Scientist: The target is a putative tellurite resistance protein from Caudoviricetes.

Target sequence: MFNLFKKKARNAAAEVKKFERKDLMEATVGIAVLIMWADGNAEDSERDKIAKVLANNPALAAFGPEVQSTFNRFDSLCKESGFMLAKVSIMREIQDVKGDPREMEDVLVTGLTVALADGELEEPEEKILRQVATAFGLRIDDYL

Starting binder: MSLEEQVDIAVRFAQMAGLDVSPEILEEIREFAKENGANLKKFPKFLKKLKKVQKELDKEEEEQ

Folding the sequences together gives this model.
């Protein structure tokens, strides 16, 4: 019938995740939360979609419940402090991965995945993605 | 950006969207990357195609 498994070509890429860092997890969750709140609202259906994206992110596989608690912390910050103030704090967390090209790309691709989940990239989401890409020294247009 | 890097990005996107990247799915992703590079704006429509491919693979397995 078929053989679904390819092992040889993937082994080198899989080793990158061996030493997962809390900074990467927080930056990844952070960009997802900023995208979720980009238009000033966060619906429960959006929370569920983002939880699935984060749960499926191989870079976060080692963290277990800490992913959810970090998500909840950032979500509450947006809700309680307002998006603009929360964004300042969360952008600092995102920038903690600066200097690691693989981690910066992982964070940016996660944000793009969240933003594109429903098809169209909305203007407030694109603005956040461009701000993150600029902070990382990356060109968002290389991914769009 | 090399084709291999473009494929890697598309694979990561597919995994986050909930797909298991089988050899058949990887072949589809590689073809996508050759045509589109890392252009992730086109990926949501491509995901619909991949989910159909996965469905057909699952169906064929059951019929064996």
């Amino acid at each position: 019938m078929f053989n679904l498994f390819k092992k040889k070509a993937r082994n080198a890429a899989a080793e990158v995740k061996k030493f997962e860092r809390k900074d990467l997890m927080e930056a990844t969750v952070g960009i997802a939360v900023l995208i979720m709140w980009a238009d000033g609202n966060a619906e429960d259906s959006e929370r569920d979609k983002i939880a699935k994206v984060l749960a499926n992110n191989p870079a976060l596989a080692a963290f277990g419940p800490e992913v959810q608690s970090t998500f909840n912390r950032f979500d509450s910050l947006c809700k309680e402090s307002g998006f603009m103030l929360a964004k300042v704090s969360i952008m600092r967390e995102i920038q903690d991965v600066k200097g690691d090209p693989r981690e910066m790309e992982d964070v940016l691709v996660t944000g793009l995945t969240v933003a594109l989940a429903d098809g169209e990239l909305e203007e407030p989401e694109e603005k956040i993605l461009r701000q993150v890409a600029t902070a990382f020294g990356l060109r968002i247009d290389d991914y769009l | 950006m090399s084709l291999e890097e473009q494929v890697d990005i598309a694979v990561r996107f597919a995994q986050m969207a909930g797909l298991d990247v089988s050899p058949e799915i990887l072949e589809e992703i590689r073809e996508f990357a050759k045509e589109n590079g890392a252009n992730l704006k086109k990926f949501p429509k491509f995901l619909k195609k991949l989910k159909k491919v996965q469905k057909e693979l699952d169906k064929e397995e059951e019929e064996q």

Colleague: All structures and outcomes here are computed predictions, untested by experiment.

Scientist: Would the binder with Asp8 to Gln, Arg12 to Gln and Asn39 to Ile bind better or worse than the starting design?

Colleague: Worse, by prediction. In the binder's first helix, Asp8 originally forms a salt bridge with target Arg102, and Arg12 with target Glu105 and Asp106. Loop residue Asn39 hydrogen-bonds to the target's Leu144 backbone. The mutant has no reliable placement, but glutamine lacks charge and an isoleucine side chain cannot hydrogen-bond, so lost polar pairings are a plausible cause. The starting design remains the incumbent.

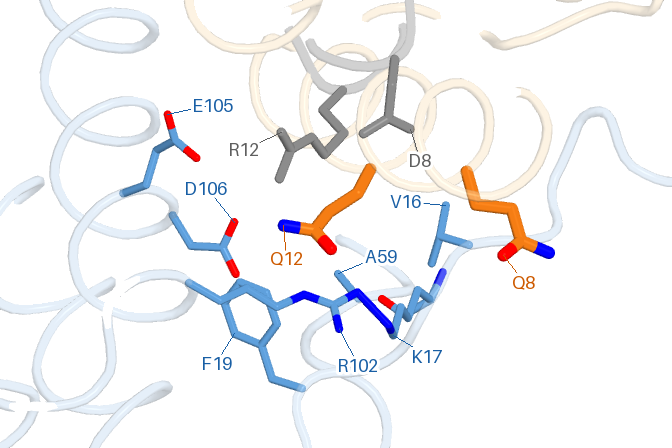
Binder Arg12 to Gln and Asp8 to Gln, old side chains gray and new ones orange, with target residues including Arg102, Glu105 and Asp106 in blue. Only one of the repeated predictions is pictured each time, with dashes for its possible hydrogen bonds; the text goes by what most predictions agree on, which may be fewer bonds.

Scientist: Is Lys49 to Glu with Glu60 to Leu beneficial, detrimental or neutral?

Colleague: Detrimental, as modelled. Both positions lie in the binder's third helix without consistently touching the target, and the mutant's docking is uncertain, so contacts don't explain the loss.

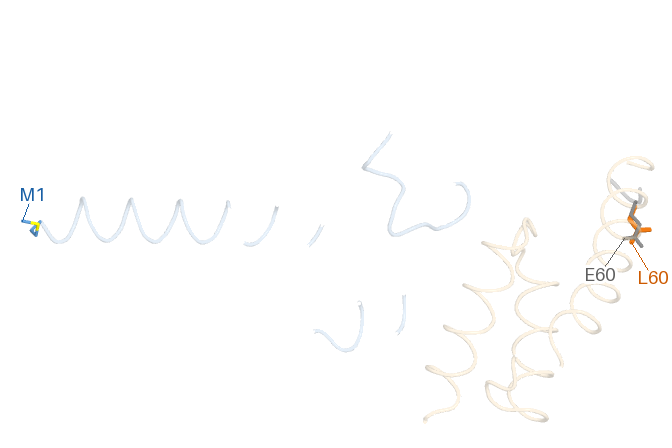
Binder Glu60 to Leu, with target Met1.

Scientist: Do Arg12 to Lys, Phe13 to Lys and Lys41 to Leu strengthen the binder's hold?

Colleague: No, predicted binding gets far weaker. The incumbent's Phe13, in the first helix, rests against target Thr113 and Leu116, and its Lys41, in the third, against target Leu144. No dependable complex emerges for the mutant. Burying a charge in place of the aromatic ring is probably costly, although the other mutations may contribute.

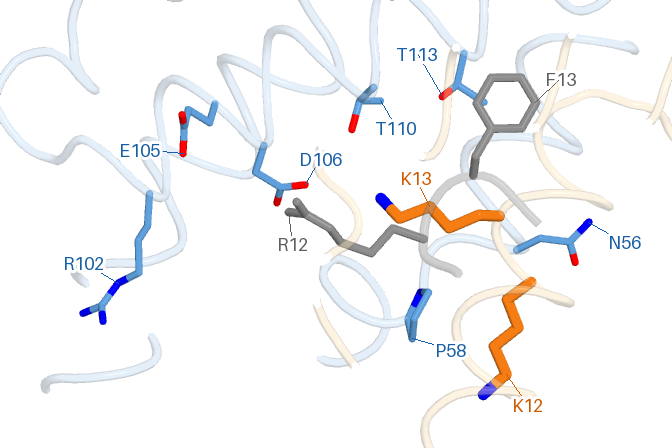
Binder Phe13 to Lys and Arg12 to Lys, with target Glu105, Asp106, Thr110 and Thr113.

Scientist: Would Met1 to Gly, Ile9 to Val and Arg12 to His bind better or worse?

Colleague: Worse, the prediction says. Binder Met1 and Ile9 both lean on target Tyr143, and Ile9 also meets target Glu105 and Val109. The new contacts are uncertain, but smaller side chains would cover less surface, and a mostly neutral histidine would be a poor substitute in arginine's salt bridges.

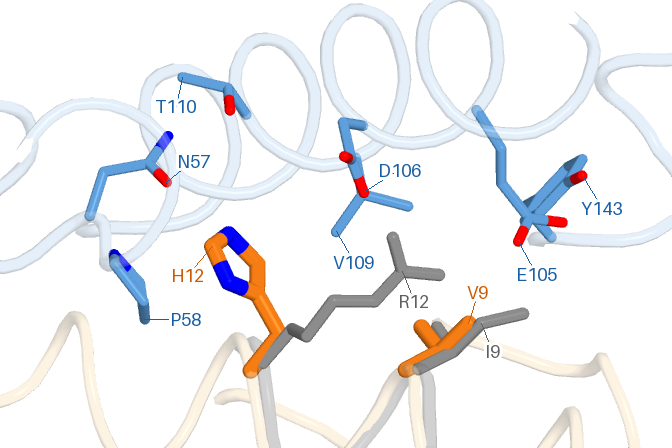
Binder Arg12 to His and Ile9 to Val, overlaid on the incumbent's pose, with target Glu105, Asp106, Val109 and Tyr143.

Scientist: Which label fits Ala10 to Ile with Glu60 to Leu?

Colleague: Beneficial, by a large computed margin, and this becomes the incumbent. Neither position holds a lasting target contact before or after, though binder Arg12 now lies against target Arg102. Isoleucine might improve the first helix's packing within the binder, but the contacts explain little, and neither mutation appears alone.

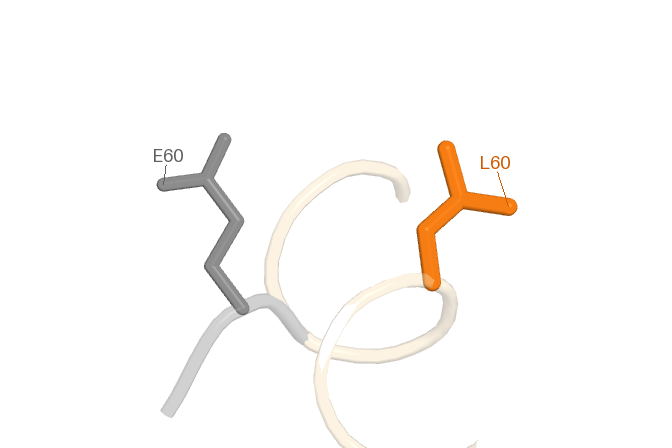
Binder Glu60 to Leu, the old binder overlaid on the new pose, with no target residue near enough to draw.

Scientist: Do Arg12 to Leu, Met16 to Lys and Ala38 to Gly tighten binding?

Colleague: No, it is expected to weaken greatly. Binder Met16, in the first helix, nestles among target Val53, Asn57, Val109, Thr110 and Thr113, whereas loop residue Ala38 only grazes the target. The mutant cannot be placed reliably. Lysine would bring charge into an uncharged pocket, and leucine cannot keep Arg12's salt bridges.

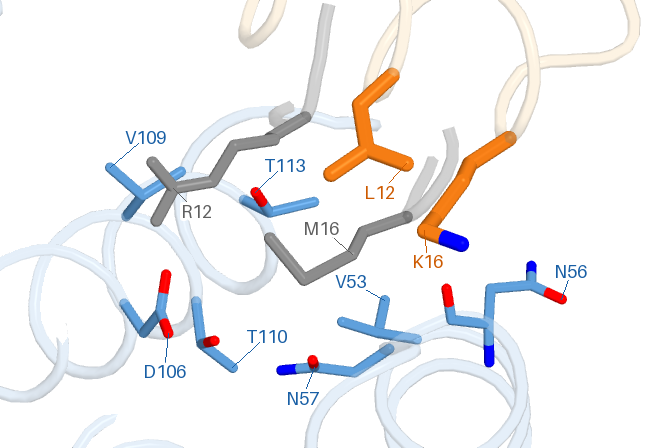
Binder Met16 to Lys and Arg12 to Leu, overlaid on the incumbent's pose, with target Val53, Asn57, Asp106 and Val109.

Scientist: Better or worse with Phe13 to Tyr, Ala38 to Ser and Lys41 to Phe?

Colleague: Far worse, as predicted. The incumbent's Phe13 sits against target Leu112, Thr113 and Leu116, a largely nonpolar patch where tyrosine's hydroxyl might lack a partner. A rigid ring replacing binder Lys41 might also fit poorly beside target Leu144. Without a trustworthy mutant complex, both ideas are tentative.

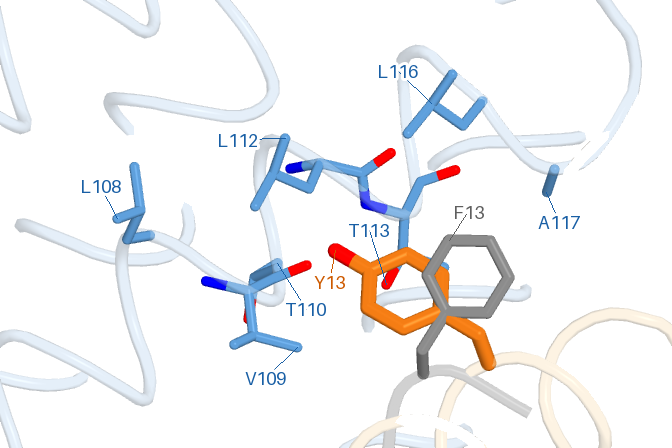
Binder Phe13 to Tyr, overlaid on the incumbent's pose, with target Leu112, Thr113 and Leu116.

Scientist: How would you label Phe13 to Leu, Gly18 to Asn and Ala38 to Gly?

Colleague: Detrimental in the prediction. The binder docks differently, and its position 13 trades target Leu112, Thr113 and Leu116 for Val109 and Thr110. In the binder's loops, Asn18 brushes target Val53 where glycine brushed Asn56, and Gly38 skims target Glu105 instead of residues 142 to 144. Removing one glycine and adding another could alter loop geometry, so the blame cannot be assigned.

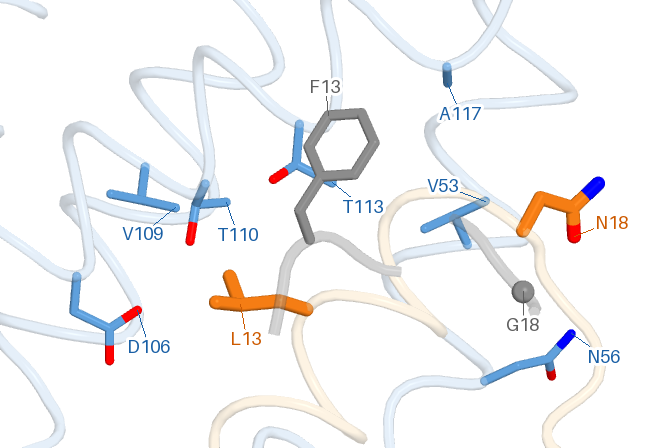
Binder Phe13 to Leu and Gly18 to Asn, with target Val53, Asn56, Val109 and Thr110.

Scientist: Does Arg12 to Lys with Met16 to Gln strengthen the hold?

Colleague: No, modelled binding is much weaker. In a different docking arrangement, binder Lys12 keeps the salt bridge to target Asp106 but loses Glu105. Binder Gln16 hydrogen-bonds to target Asn57 and Thr110 but no longer reaches Val109 or Thr113. The new polar bonds apparently fail to repay the lost packing and charge pairing.

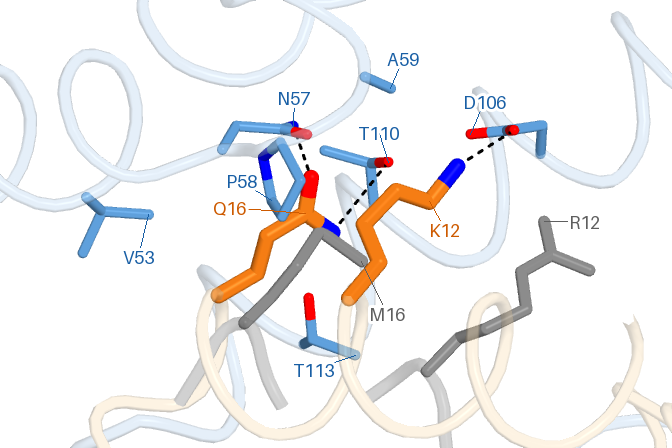
Binder Met16 to Gln and Arg12 to Lys, with target Val53, Asn57, Asp106 and Thr110.

Scientist: Would Met1 to Val, Ile9 to Leu and Met16 to Gln bind better or worse than the incumbent?

Colleague: Far worse, as computed. The binder sits differently: its Val1 loses methionine's contacts with target Asp142 and Tyr143, and its Leu9 leaves target Glu105 and Tyr143, merely grazing Asp106. Binder Gln16 hydrogen-bonds to target Asn57 and Thr113 but packs only against Val53, suggesting a poorly filled pocket.

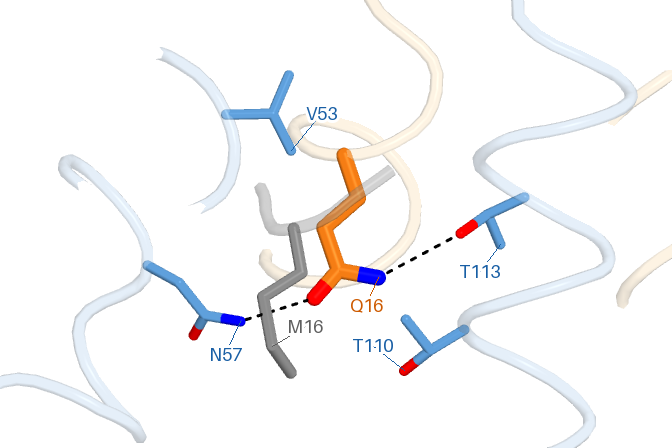
Binder Met16 to Gln, the old binder overlaid on the new pose, with target Val53, Asn57, Thr110 and Thr113.

Scientist: Beneficial, detrimental or neutral for Ile9 to Leu with Asn39 to Ser?

Colleague: Strongly detrimental, by prediction. Binder Leu9 keeps target Glu105 and Tyr143 and adds Val109, while binder Pro44 gains target Gly119. Binder Ser39 retains the hydrogen bond to target Leu144's backbone but loses asparagine's packing there. These modest changes don't account for so large a drop.

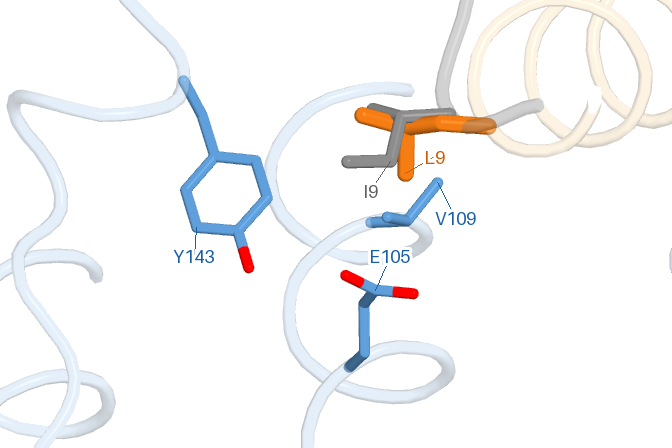
Binder Ile9 to Leu, with target Glu105, Val109 and Tyr143.

Scientist: Does Met16 to Leu with Ala17 to Pro improve the grip?

Colleague: No, predicted binding falls sharply, and no convincing complex forms. Branched leucine may fit the pocket less well than flexible methionine. However, binder Ala17, which just reaches target Thr113 and Ala117, is helical, and proline could distort the backbone there. Either mutation could be responsible.

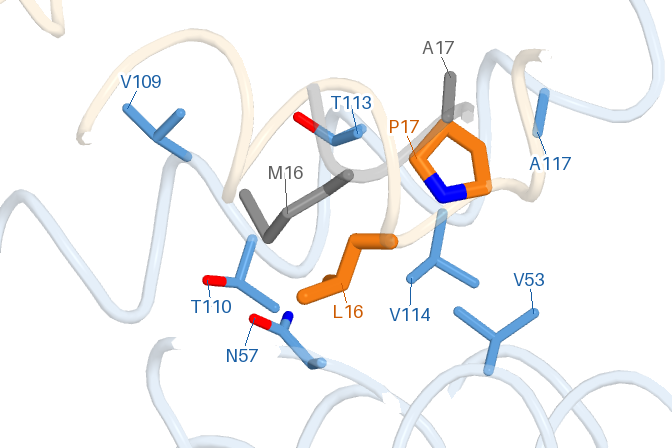
Binder Met16 to Leu and Ala17 to Pro, with target Val53, Val109, Thr113 and Ala117.

Scientist: Better or worse with Phe13 to Leu, Ala17 to Met and Lys41 to Arg?

Colleague: Better, as modelled, and all three carry forward. Binder Leu13 gives up target Leu112 and Leu116, keeps Thr113 and adds Val109, while binder Met17 settles against target Thr113 and Ala117. Binder Arg41 still lies on target Leu144, now hydrogen-bonds to its backbone, and forms a salt bridge with target Glu126, despite the like charge of Arg130 nearby.

Elsewhere, binder Phe43 and Pro44 gain target Leu116 and Gly119 respectively, and binder Asp8 and Arg12 part from target Arg102. Since Leu13 also appears in a losing mutant, its value probably depends on its company.

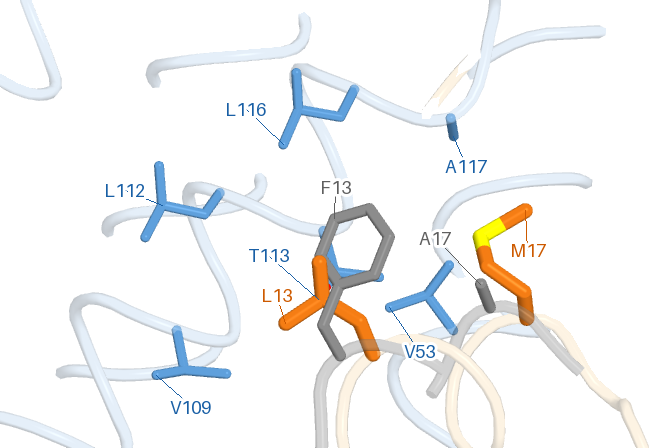
Binder Phe13 to Leu and Ala17 to Met, with target Val109, Thr113, Leu116 and Ala117.

Scientist: Which label suits Met17 to Thr, Ala38 to Leu and Asn39 to Met?

Colleague: Beneficial in the prediction, making this the incumbent. Binder Leu38 rests on target Tyr143, which alanine only skimmed, while Met39, like the asparagine before it, hardly engages target Tyr143 and Leu144. Binder Thr17 touches more lightly than methionine. Binder Leu47 picks up target Ala117, and binder Phe43 loses target Leu116. Nonpolar cover on the tyrosine may outweigh the losses, though nothing isolates it.

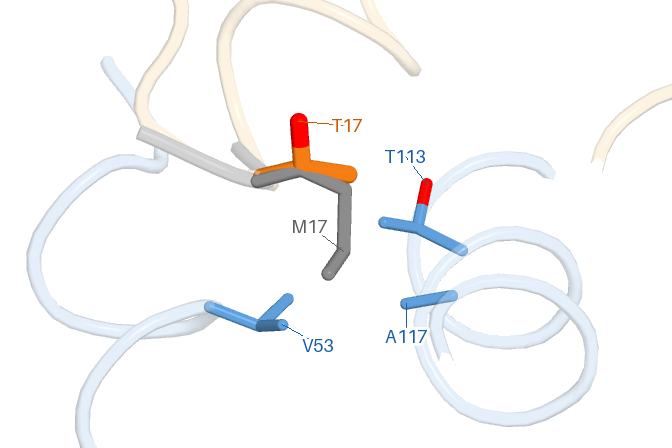
Binder Met17 to Thr, with target Val53, Thr113 and Ala117.

Scientist: Do Val11 to Leu, Arg12 to Leu and Leu38 to Pro strengthen binding?

Colleague: No, it is predicted to be far weaker. Binder Val11 has no regular target partner, but Arg12 pairs with target Glu105 and Asp106 and lies along Val109. The mutant's position is unresolved. Leucine would forfeit those salt bridges, and proline might pull the loop off target Tyr143.

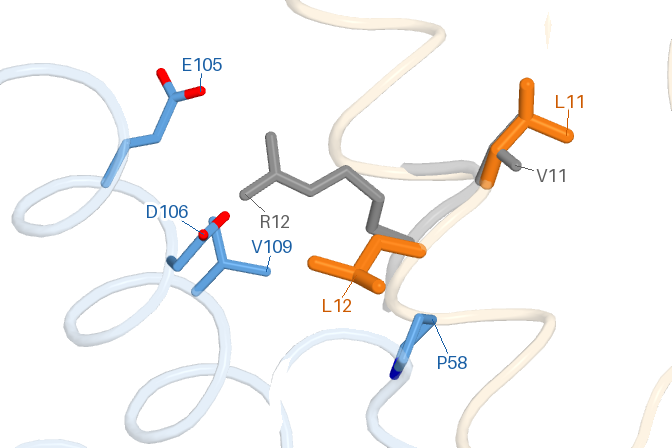
Binder Arg12 to Leu and Val11 to Leu, overlaid on the incumbent's pose, with target Glu105, Asp106 and Val109.

Scientist: Would Arg12 to Phe, Met16 to Arg and Gly18 to Arg bind better or worse?

Colleague: Far worse, as computed, with no credible docking. Phenylalanine cannot offset the target's acidic pair, and binder Arg16 would force a bulky charge into methionine's pocket. Replacing binder Gly18, which brushes target Asn56, could also strain its loop.

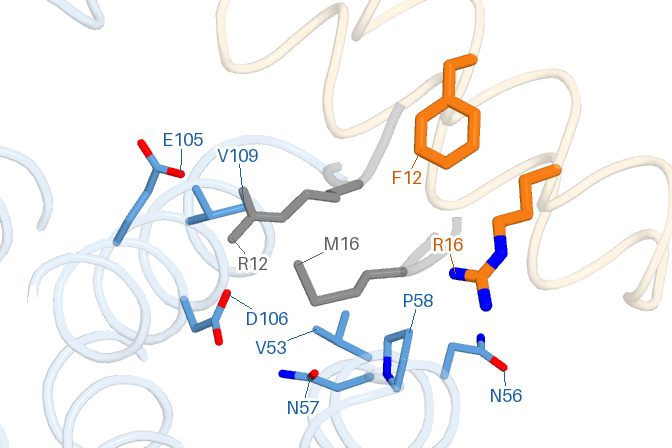
Binder Met16 to Arg and Arg12 to Phe, overlaid on the incumbent's pose, with target Val53, Asn57, Glu105 and Asp106.

Scientist: Are Leu13 to Phe, Met16 to Gln and Leu38 to Ala together beneficial, detrimental or neutral?

Colleague: Heavily detrimental, by prediction. Binder Phe13 regains target Leu112 and Leu116, but Gln16 keeps only target Asn57, and Ala38 scarcely reaches target Tyr143. The binder shifts and gains contacts, including its Leu40 on target Leu112, yet its Ile9 and Arg12 leave target Val109 and its Arg41 loses target Glu126. An underfilled pocket would fit the other Gln16 mutants too.

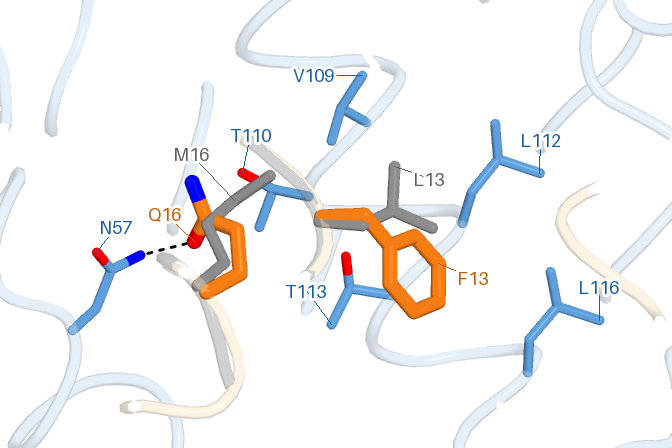
Binder Met16 to Gln and Leu13 to Phe, the old binder overlaid on the new pose, with target Asn57, Leu112, Thr113 and Leu116.

Scientist: Which design comes out best overall?

Colleague: The incumbent, carrying Ile10, Leu13, Thr17, Leu38, Met39, Arg41 and Leu60. It is predicted to bind far better than the start, with a confidently modelled interface.

Its sequence: MSLEEQVDIIVRLAQMTGLDVSPEILEEIREFAKENGLMLRKFPKFLKKLKKVQKELDKLEEEQ

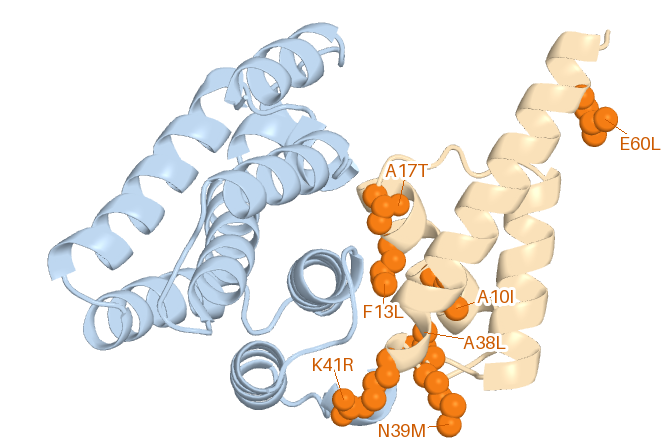
The whole final complex, target pale blue and binder pale orange, with side chains that differ from the start as orange spheres.

Scientist: So what does this target want from a binder?

Colleague: On the binder's first helix, the predictions favor flexible, nonpolar Met16 in the pocket lined by target Val53, Asn57, Val109, Thr110 and Thr113, and Arg12 bridging target Glu105 and Asp106. Aliphatic Ile9 and Leu13 cover target Val109.

At a second patch, they favor nonpolar binder Met1, Leu38 and Leu40 around target Tyr143, with a backbone hydrogen bond from Leu40, and binder Arg41 reaching target Glu126 and Leu144. Binder Pro44 and Leu47 extend the packing over target Leu116, Gly119 and Ala117.

They disfavor replacing binder Arg12 or Met16, even conservatively, putting a charge or hydroxyl at position 13, and placing proline at 17 or 38. Every mutant combines several mutations, so these preferences are inferences, best supported for Arg12 and Met16.